The binder covers a mostly helical surface of single-stranded DNA-binding protein from Enterococcus, where positively charged arginine and lysine side chains lie among aromatic rings and leucines. The design is a minibinder of 85 residues. Every structure here is a computer prediction, and every statement about binding is drawn from those predictions rather than from experiment.

Target sequence: LWFNQYCNLRETTYMRRADLFYQLINELDNLLVNDEFMISDMFKGFVWKKVSKADRLWLGREFLNKVKNNEVKNIKIMEKTSSNKQMYKKI

Starting binder: SNEIKMEIEVLRELLKLGKGGKVDAEEIINNAFLVNMMMQQSDLSEEQKQLASDKISTVIDALKNGIKISDEAIDEFINTLLALV

In silico complex, binder last:
């Protein structure tokens, strides 16, 4: 039935998303204080190109939430760009 | 519960992007199934689970048939789901 199919989908989805989030957090360690970034900057272009739209949207929301909740530290939320991309600053 | 709300918001954004052809209907449908499964596994009442399933199925059917859904209808659908969780 649908339940078994979607149990695998949920598990696979969240394993993939956890890996993306871990990659993002690790890359922040390479920033210098006052460096400004958007999430896509923290991935190689060929990696980011393969990330699904759903995962990009999730990652954006998850990272923003974690910064707001002080679970990701030393990151300042900046104004969005003219193209509506969320910007951050290492602090 | 916060995980379900997050996925519902992702689904909202995907539905709107789908209207511009920026995301395949299959990806949107897969995320709608994910939302439905998470809601069926939640502490919702059987009546609330049935309402969610019915609403999500209607949207999935529209997507499969290439029917475009207005931003207003998307927001109404999404807000209905959010009100349950």
């Amino acid at each position: 039935l649908w339940f078994n199919q979607y149990c695998n989908l949920r598990e696979t989805t969240y394993m993939r998303r956890a890996d993306l989030f871990y990659q993002l957090i690790n890359e922040l360690d390479n920033l210098l204080v006052n460096d400004e970034f958007m999430i896509s900057d923290m991935f190689k272009g060929f990696v980011w190109k393969k990330v699904s739209k759903a995962d990009r949207l999730w990652l954006g929301r998850e990272f923003l939430n974690k910064v707001k909740n002080n679970e990701v530290k030393n990151i300042k939320i900046m104004e969005k760009t003219s193209s509506n991309k969320q910007m951050y600053k290492k602090i | 519960s916060n995980e379900i709300k997050m996925e519902i918001e992702v689904l909202r954004e995907l539905l709107k992007l789908g209207k511009g052809g920026k995301v395949d209907a299959e990806e949107i449908i897969n995320n709608a199934f994910l939302v439905n499964m998470m809601m069926q596994q939640s502490d919702l009442s059987e009546e609330q689970k049935q309402l969610a399933s019915d609403k999500i199925s209607t949207v999935i059917d529209a997507l499969k048939n290439g029917i475009k859904i207005s931003d207003e209808a998307i927001d109404e659908f999404i807000n209905t789901l959010l009100a349950l969780v």

The binder's first helix lays Met6, Val10, Leu14 and Leu17 against the target stretch from Lys53 to Glu62, while its glutamates pair with target arginines. Its second helix meets the target's Lys53 and Ala54 near one end and Tyr6 and Arg10 near the other. Each variant is made from the best design so far and compared with it. Throughout, mutated residues belong to the binder, and the residues they contact belong to the target.

The first variant has glycine in place of Glu9, proline in place of Glu27 and methionine in place of Phe33. Glu9 rests on Arg61, Glu27 hydrogen-bonds to the backbone of Lys53 and Ala54, and Phe33 lies against Tyr6. Predicted affinity decreases sharply. Gly9 only grazes Arg61, and Pro27 and Met33 make no lasting contact. Proline cannot reproduce the glutamate's hydrogen bonds, and both it and glycine can destabilize helices.

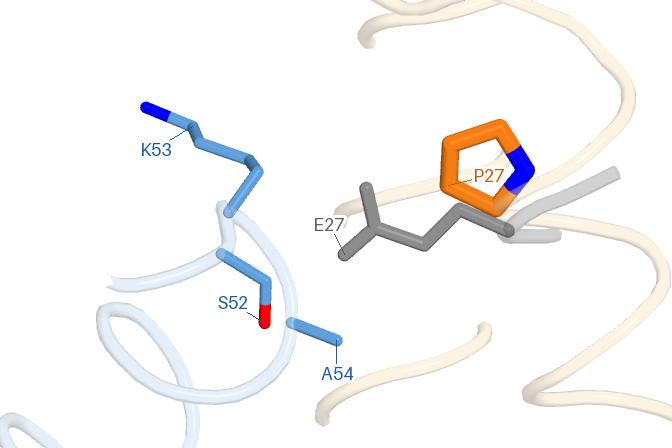
Proline in place of Glu27 near target Ser52, Lys53 and Ala54, with the old side chain gray, the new one orange and target residues blue. The close-ups each come from a single predicted structure, whose polar contacts are dashed; the text goes by what most predictions agree on, which may be fewer bonds.

Next come glutamate in place of Leu34, which leans on Arg10; asparagine in place of Gln41, which hydrogen-bonds to that arginine; and glutamate in place of Lys68, outside the interface. Computed binding goes down steeply. Glu34 lies against Tyr6 and Arg10 without forming a salt bridge, while Asn41 is probably too short to reach. The binder's Glu3 also loses its salt bridge to Arg10.

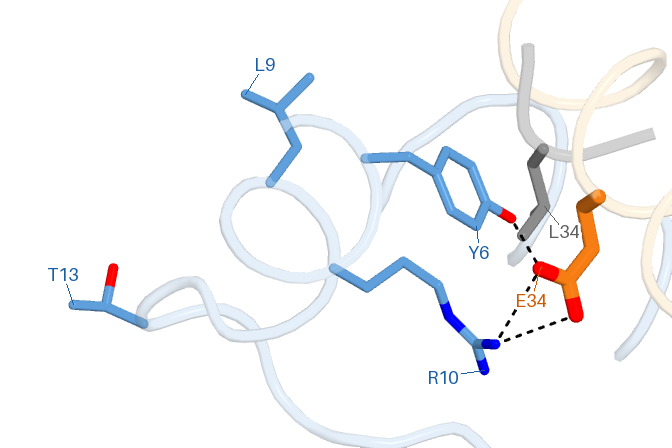
Glutamate in place of Leu34, with target Tyr6, Leu9, Arg10 and Thr13.

Now take aspartate in place of Met6, methionine in place of Glu7 and arginine in place of Glu27. Met6 covers Trp58, Arg61 and Glu62; Glu7 hydrogen-bonds to Tyr14 and forms a salt bridge with Arg17; Glu27 holds the target backbone. The combination is predicted to impair binding severely, and no reliable complex emerges. Losing a nonpolar contact and putting positive charge beside Lys53 are both plausible causes.

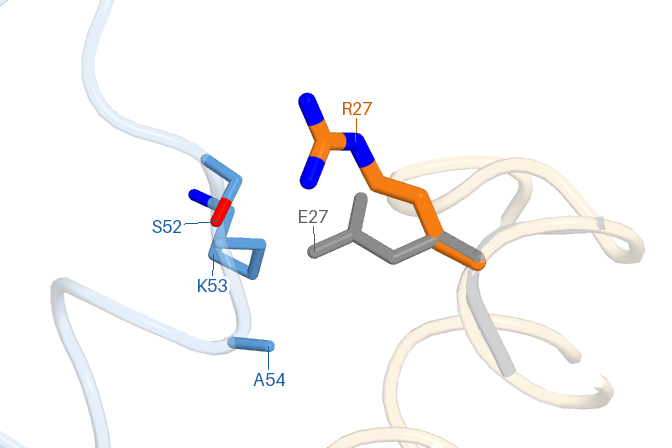
Arginine in place of Glu27, overlaid on the earlier pose near target Ser52, Lys53 and Ala54.

Another variant carries phenylalanine in place of Leu14, glutamate in place of Lys22 and asparagine in place of Met38. Leu14 nestles against Lys53, Ala54 and Leu57, Lys22 brushes Lys53, and Met38 lies along Arg10. It underperforms badly in silico. Its placement is too uncertain to read contacts from, though a rigid ring may fit poorly where leucine sits.

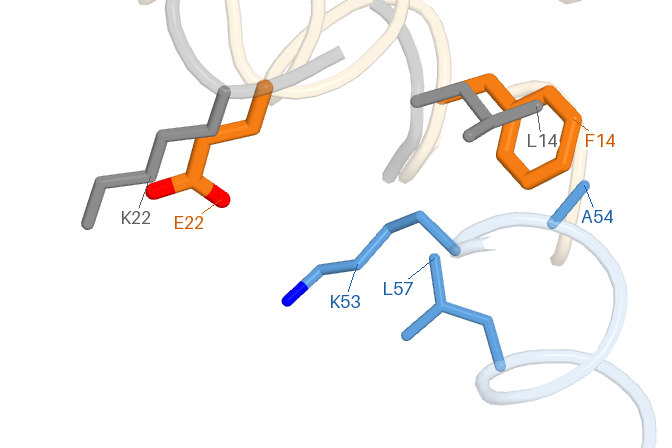
Phenylalanine in place of Leu14 and glutamate in place of Lys22, with target Lys53, Ala54 and Leu57.

Consider phenylalanine in place of Met6, histidine in place of Glu13 and tyrosine in place of Leu17. Met6 sits on Trp58, Glu13 touches Leu57 and pairs with Arg61, and Leu17 touches Lys53. These mutations are predicted to be very damaging, leaving no dependable binding arrangement. The rings may crowd the first helix, and histidine lacks the negative charge that complements Arg61.

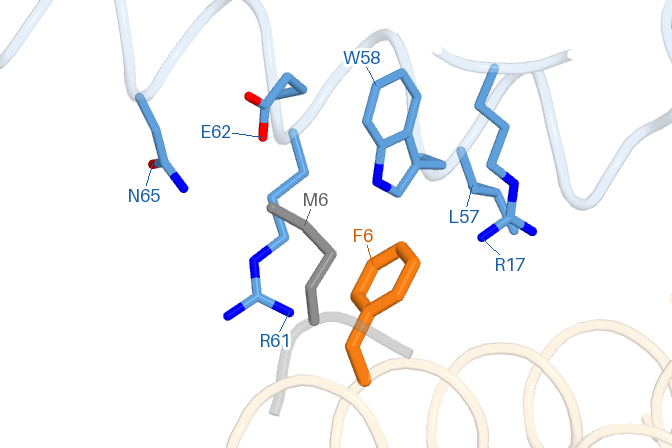
Phenylalanine in place of Met6, with target Trp58, Arg61, Glu62 and their neighbours.

With glutamine in place of Glu7, asparagine in place of Glu13 and tryptophan in place of Met38, the partners concerned are Tyr14 and Arg17, Leu57 and Arg61, and Arg10, respectively. Predicted affinity decreases greatly, and the binder's position is unresolved. Amides can hydrogen-bond but cannot form salt bridges, which may explain the result, as may tryptophan's bulk.

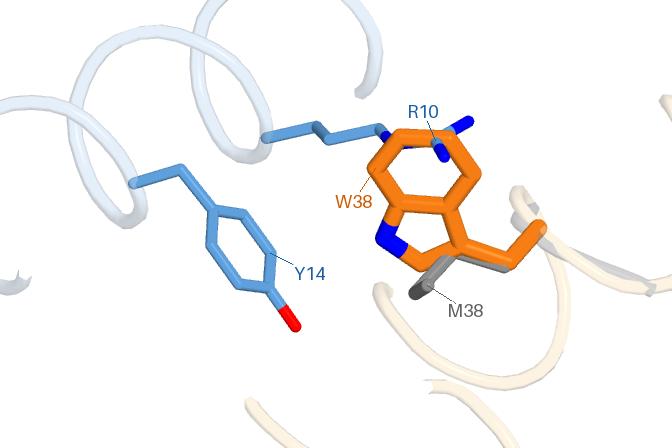
Tryptophan in place of Met38, overlaid on the earlier pose near target Arg10 and Tyr14.

The next variant has glutamine in place of Glu9, isoleucine in place of Val10 and tyrosine in place of Phe33. Glu9 touches Arg61, Val10 sits among Ala54, Leu57 and Trp58, and Phe33 meets Tyr6. Together they are predicted to improve binding, and all are carried forward. Gln9 hardly reaches Arg61, while Ile10 and Tyr33 keep their predecessors' partners. Isoleucine's extra carbon may fill the hydrophobic patch better, although its contribution is not isolated.

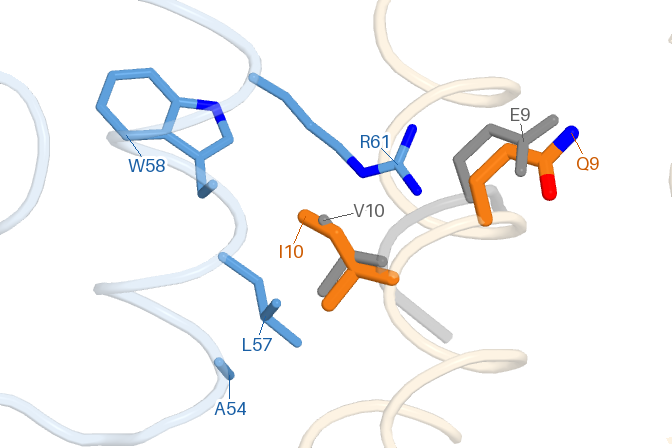
Isoleucine in place of Val10 and glutamine in place of Glu9, with target Ala54, Leu57, Trp58 and Arg61.

From there, try glutamate in place of Gln9, which skims Arg61, and leucine in place of Met37, which now lies against Tyr6, Cys7 and Leu9. Computed binding goes up, making this the best design so far. The restored Glu9 remains peripheral, and Leu37 settles against Arg10. Leucine may suit the hydrocarbon stem of that arginine, while the regained negative charge may help at a distance.

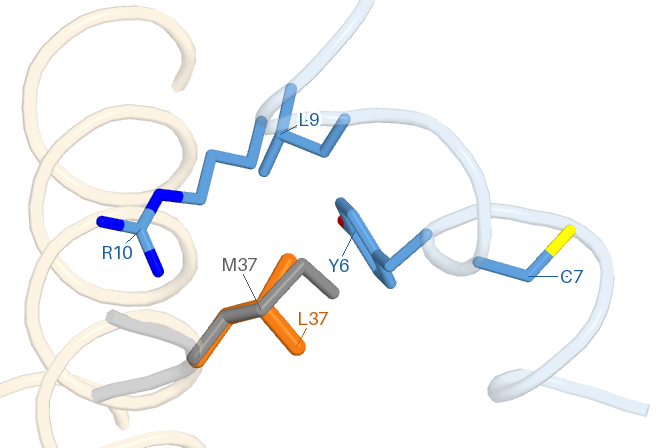
Leucine in place of Met37, with target Tyr6, Cys7, Leu9 and Arg10.

Tryptophan in place of Glu7 and histidine in place of Leu34 alter the partner of Tyr14 and Arg17 and a side chain now resting on Leu9 and Arg10. The pair is predicted to impair binding heavily. No trustworthy arrangement is found, perhaps because one mutation removes a charge pair and the other makes a nonpolar contact polar.

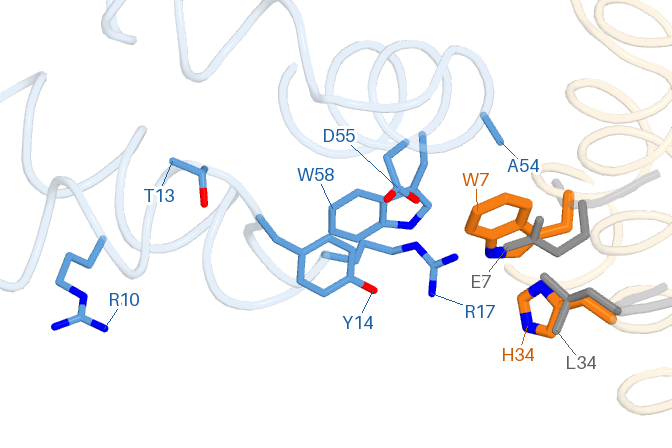
Tryptophan in place of Glu7 and histidine in place of Leu34, with target residues including Arg10, Tyr14 and Arg17.

Now put glutamine in place of Asn31, which only skirts Arg17 and Ala54, and methionine in place of Tyr33, which lies on Tyr6. The mutations are predicted to be tolerated, with no clear gain, and are not kept. Gln31 stays marginal and Met33 still meets Tyr6, suggesting that this contact does not need an aromatic ring.

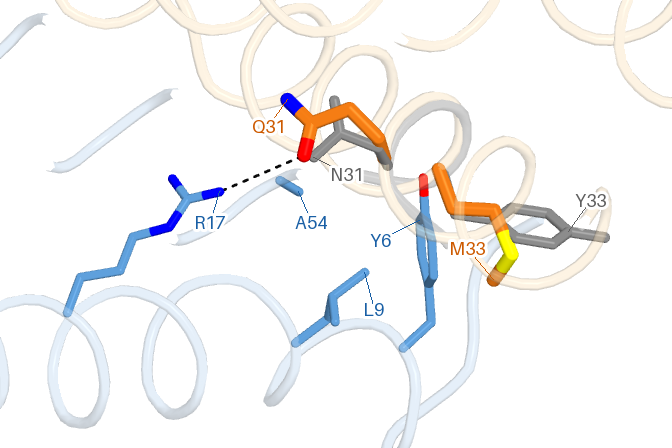
Methionine in place of Tyr33 and glutamine in place of Asn31, with target Tyr6, Leu9, Arg17 and Ala54.

Another variant combines alanine in place of Glu3, arginine in place of Glu7 and serine in place of the peripheral Asn31. The glutamates form salt bridges with Arg10 and Arg17, respectively. Computed binding goes far down, and the complex is poorly defined. Neither bridge can form, and the binder's new arginine would probably repel the target's Arg17.

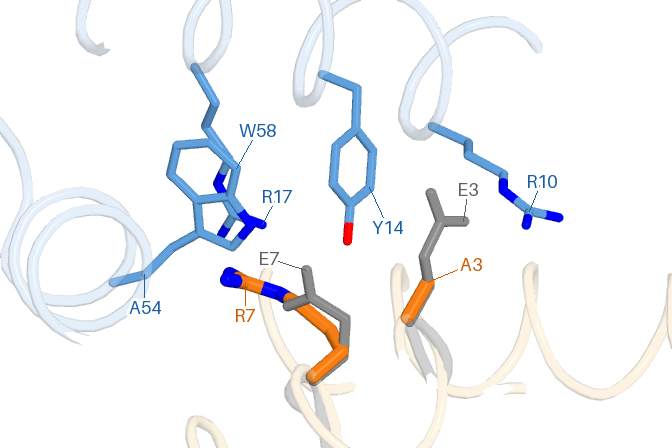
Arginine in place of Glu7 and alanine in place of Glu3, overlaid on the earlier pose near target Arg10, Tyr14 and Arg17.

Arginine in place of Glu7, the partner of Arg17, is also tried with aspartate in place of Glu13, the partner of Arg61. Predicted affinity decreases drastically, with no credible placement. Keeping the binder's Glu3 is thus not enough here. Charge reversal is a likely cause, but the shorter aspartate may also fall short of Arg61.

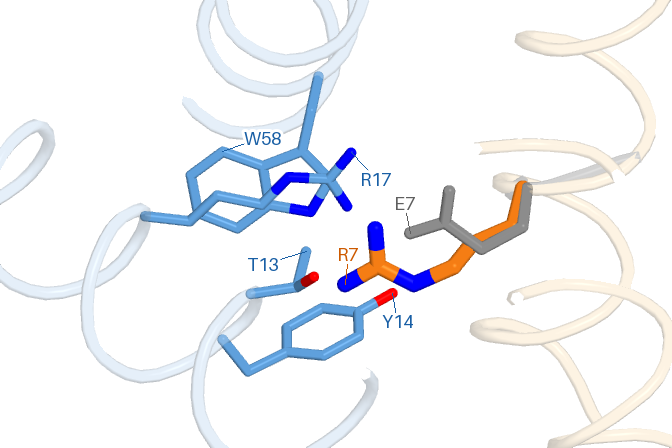
Arginine in place of Glu7, overlaid on the earlier pose near target Thr13, Tyr14, Arg17 and Trp58.

Next are glycine in place of Glu27, leucine in place of Tyr33 and glutamate in place of Met38. Glu27 bonds to the backbone of Lys53 and Ala54, Tyr33 meets Tyr6, and Met38 now spans Arg10 and Tyr14. The variant underperforms in silico by a wide margin. Gly27 loses contact, while Leu33 keeps Tyr6. Glu38 gains a salt bridge to Arg10 and a hydrogen bond to Tyr14, but the binder's Glu3 and Glu7 lose those same interactions. The new acid seems to displace existing bonds rather than add to them.

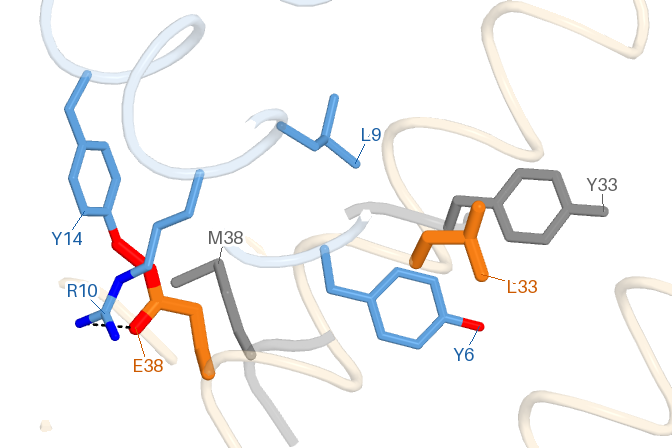
Glutamate in place of Met38 and leucine in place of Tyr33, with target Tyr6, Leu9, Arg10 and Tyr14.

Take glutamine in place of Val23, alanine in place of Glu27 and glutamate in place of Gln41. Val23 brushes Lys53, Glu27 grips the backbone there, and Gln41 hydrogen-bonds to Arg10. The set is predicted to be highly damaging. Glu41 forms a salt bridge with Arg10, but Gln23 and Ala27 make no stable contact, and the binder's Leu17 and Leu37 lose their partners. Since alanine favors helices, lost backbone bonding is a likelier problem at position 27 than helix disruption.

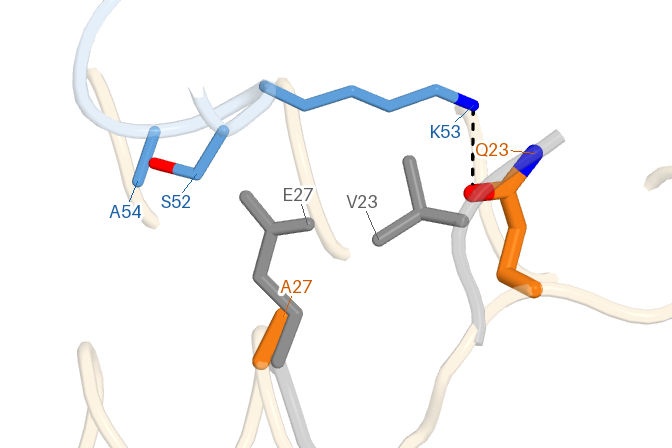
Alanine in place of Glu27 and glutamine in place of Val23, with target Ser52, Lys53 and Ala54.

Serine in place of Asn31 and valine in place of Tyr33 change a faint contact with Arg17 and Ala54 and a firmer one with Tyr6. Predicted affinity is essentially unchanged, and the best design so far stands. Ser31 leaves the interface, and Val33 meets Tyr6 and Leu9. The binder's Glu7 loses its hydrogen bond to Tyr14, hinting that this bond matters less than its salt bridge.

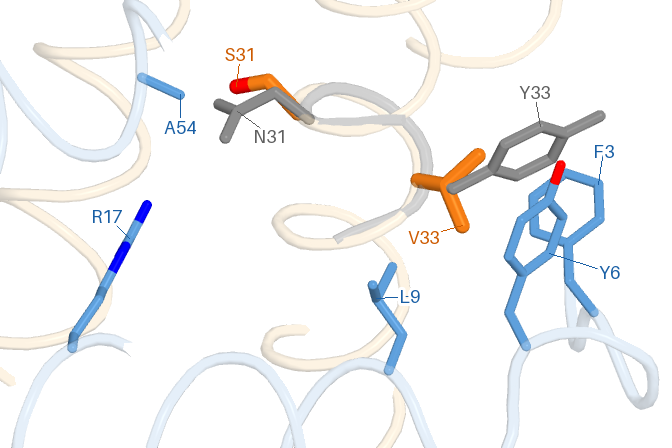
Valine in place of Tyr33 and serine in place of Asn31, with target Tyr6, Leu9, Arg17 and Ala54.

The following variant has leucine in place of Glu7, aspartate in place of Glu9 and isoleucine in place of Leu17. The originals bond to Tyr14 and Arg17, graze Arg61 and rest on Lys53, respectively. Computed binding goes down substantially. All the replacements touch the target only lightly, and the binder's Glu3 loses Arg10. The missing salt bridges offer a likely explanation.

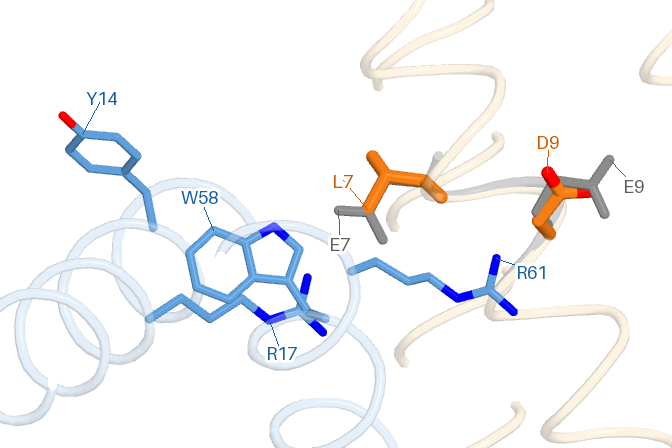
Leucine in place of Glu7 and aspartate in place of Glu9, with target Tyr14, Arg17, Trp58 and Arg61.

Aspartate in place of Glu9, at the fringe near Arg61, is then paired with phenylalanine in place of Leu14, which contacts Lys53, Ala54 and Leu57. This is predicted to impair binding strongly. Phe14 keeps those partners, but the binder's Ile10 loses Ala54 and its Leu17 loses Lys53, although its Lys22 gains a backbone hydrogen bond to Lys53. The ring may wedge its neighbours away; aspartate's weak helix preference could also contribute.

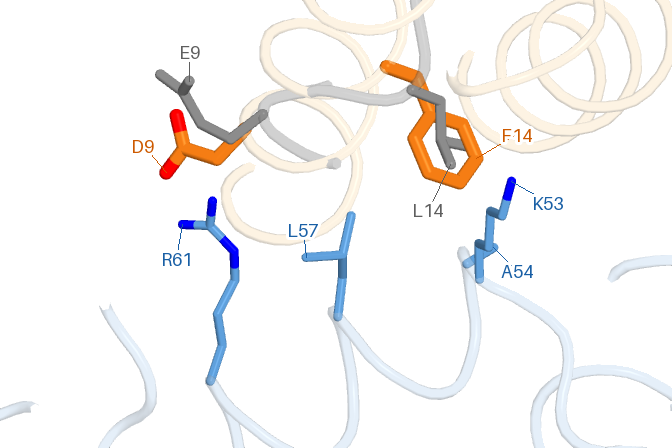
Phenylalanine in place of Leu14 and aspartate in place of Glu9, with target Lys53, Ala54, Leu57 and Arg61.

Consider tryptophan in place of Glu7, valine in place of Ile10 and alanine in place of Leu37. Glu7 bonds to Tyr14 and Arg17, Ile10 occupies the patch by Trp58, and Leu37 rests on Arg10. A large decrease in predicted affinity follows. Trp7 spreads over Thr13, Tyr14 and Arg17, Val10 keeps the same partners, and Ala37 meets Tyr6 instead. The binder's Glu3 loses its salt bridge. Broad aromatic contact apparently cannot offset the lost charge pairs and smaller nonpolar side chains.

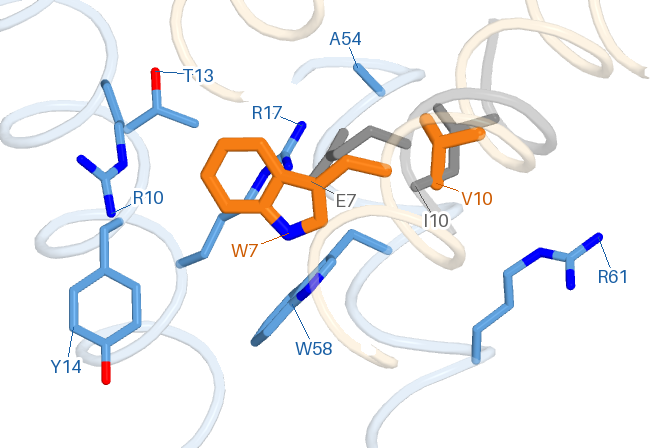
Valine in place of Ile10 and tryptophan in place of Glu7, with target Tyr14, Arg17, Ala54, Trp58 and nearby residues.

Methionine in place of Leu37 and leucine in place of Gln41 both concern Arg10, which Leu37 leans on and Gln41 hydrogen-bonds to. The variant underperforms markedly in silico. Met37 touches Tyr6 and Arg10, but Leu41 scarcely meets the arginine, and the binder's Glu3 and Glu7 lose their bonds to Arg10 and Tyr14. Gln41 may help hold Arg10 in position for its other partners.

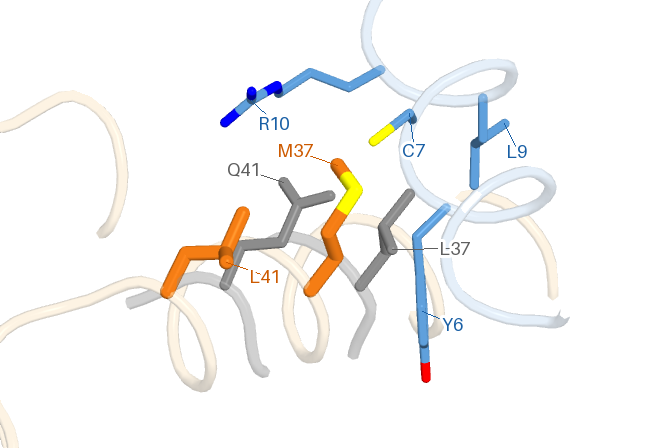
Methionine in place of Leu37 and leucine in place of Gln41, with target Tyr6, Cys7, Leu9 and Arg10.

The best design overall has isoleucine in place of Val10, tyrosine in place of Phe33 and leucine in place of Met37. It far outperforms the starting binder in silico, and its interface is predicted with confidence.

Final binder: SNEIKMEIEILRELLKLGKGGKVDAEEIINNAYLVNLMMQQSDLSEEQKQLASDKISTVIDALKNGIKISDEAIDEFINTLLALV

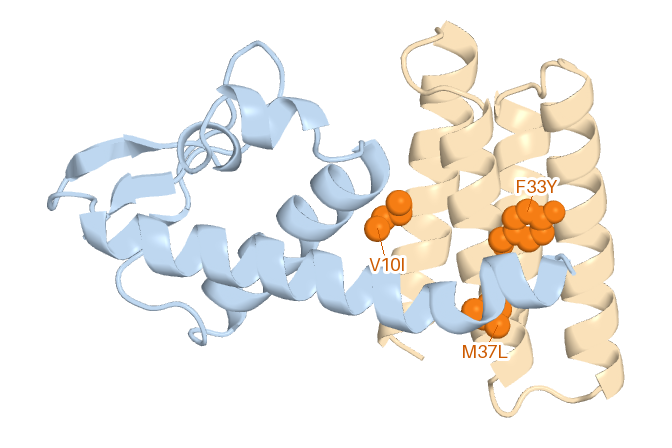
The final complex, with the target pale blue, the binder pale orange and side chains that differ from the start as orange spheres.

Because mutations always come in groups, the preferences at single positions remain inferences. The predictions favor glutamates at binder positions 3, 7 and 13, facing the target's Arg10, Arg17 and Arg61, and another at 27, bonding to the backbone of Lys53 and Ala54. Between these, they favor nonaromatic hydrophobic side chains: the binder's Met6, Ile10, Leu14 and Leu17 against the target surface from Lys53 to Arg61. The target's Arg10 is best served in the models by the binder's Leu34, Leu37 and Met38 alongside it and a hydrogen bond from Gln41. Binder positions 31 and 33 appear permissive, with 33 accepting several hydrophobic shapes. The predictions argue against removing or reversing the anchoring negative charges, putting bulky rings on the contact face of the first helix, and adding acids near the target's Arg10 at the expense of existing contacts.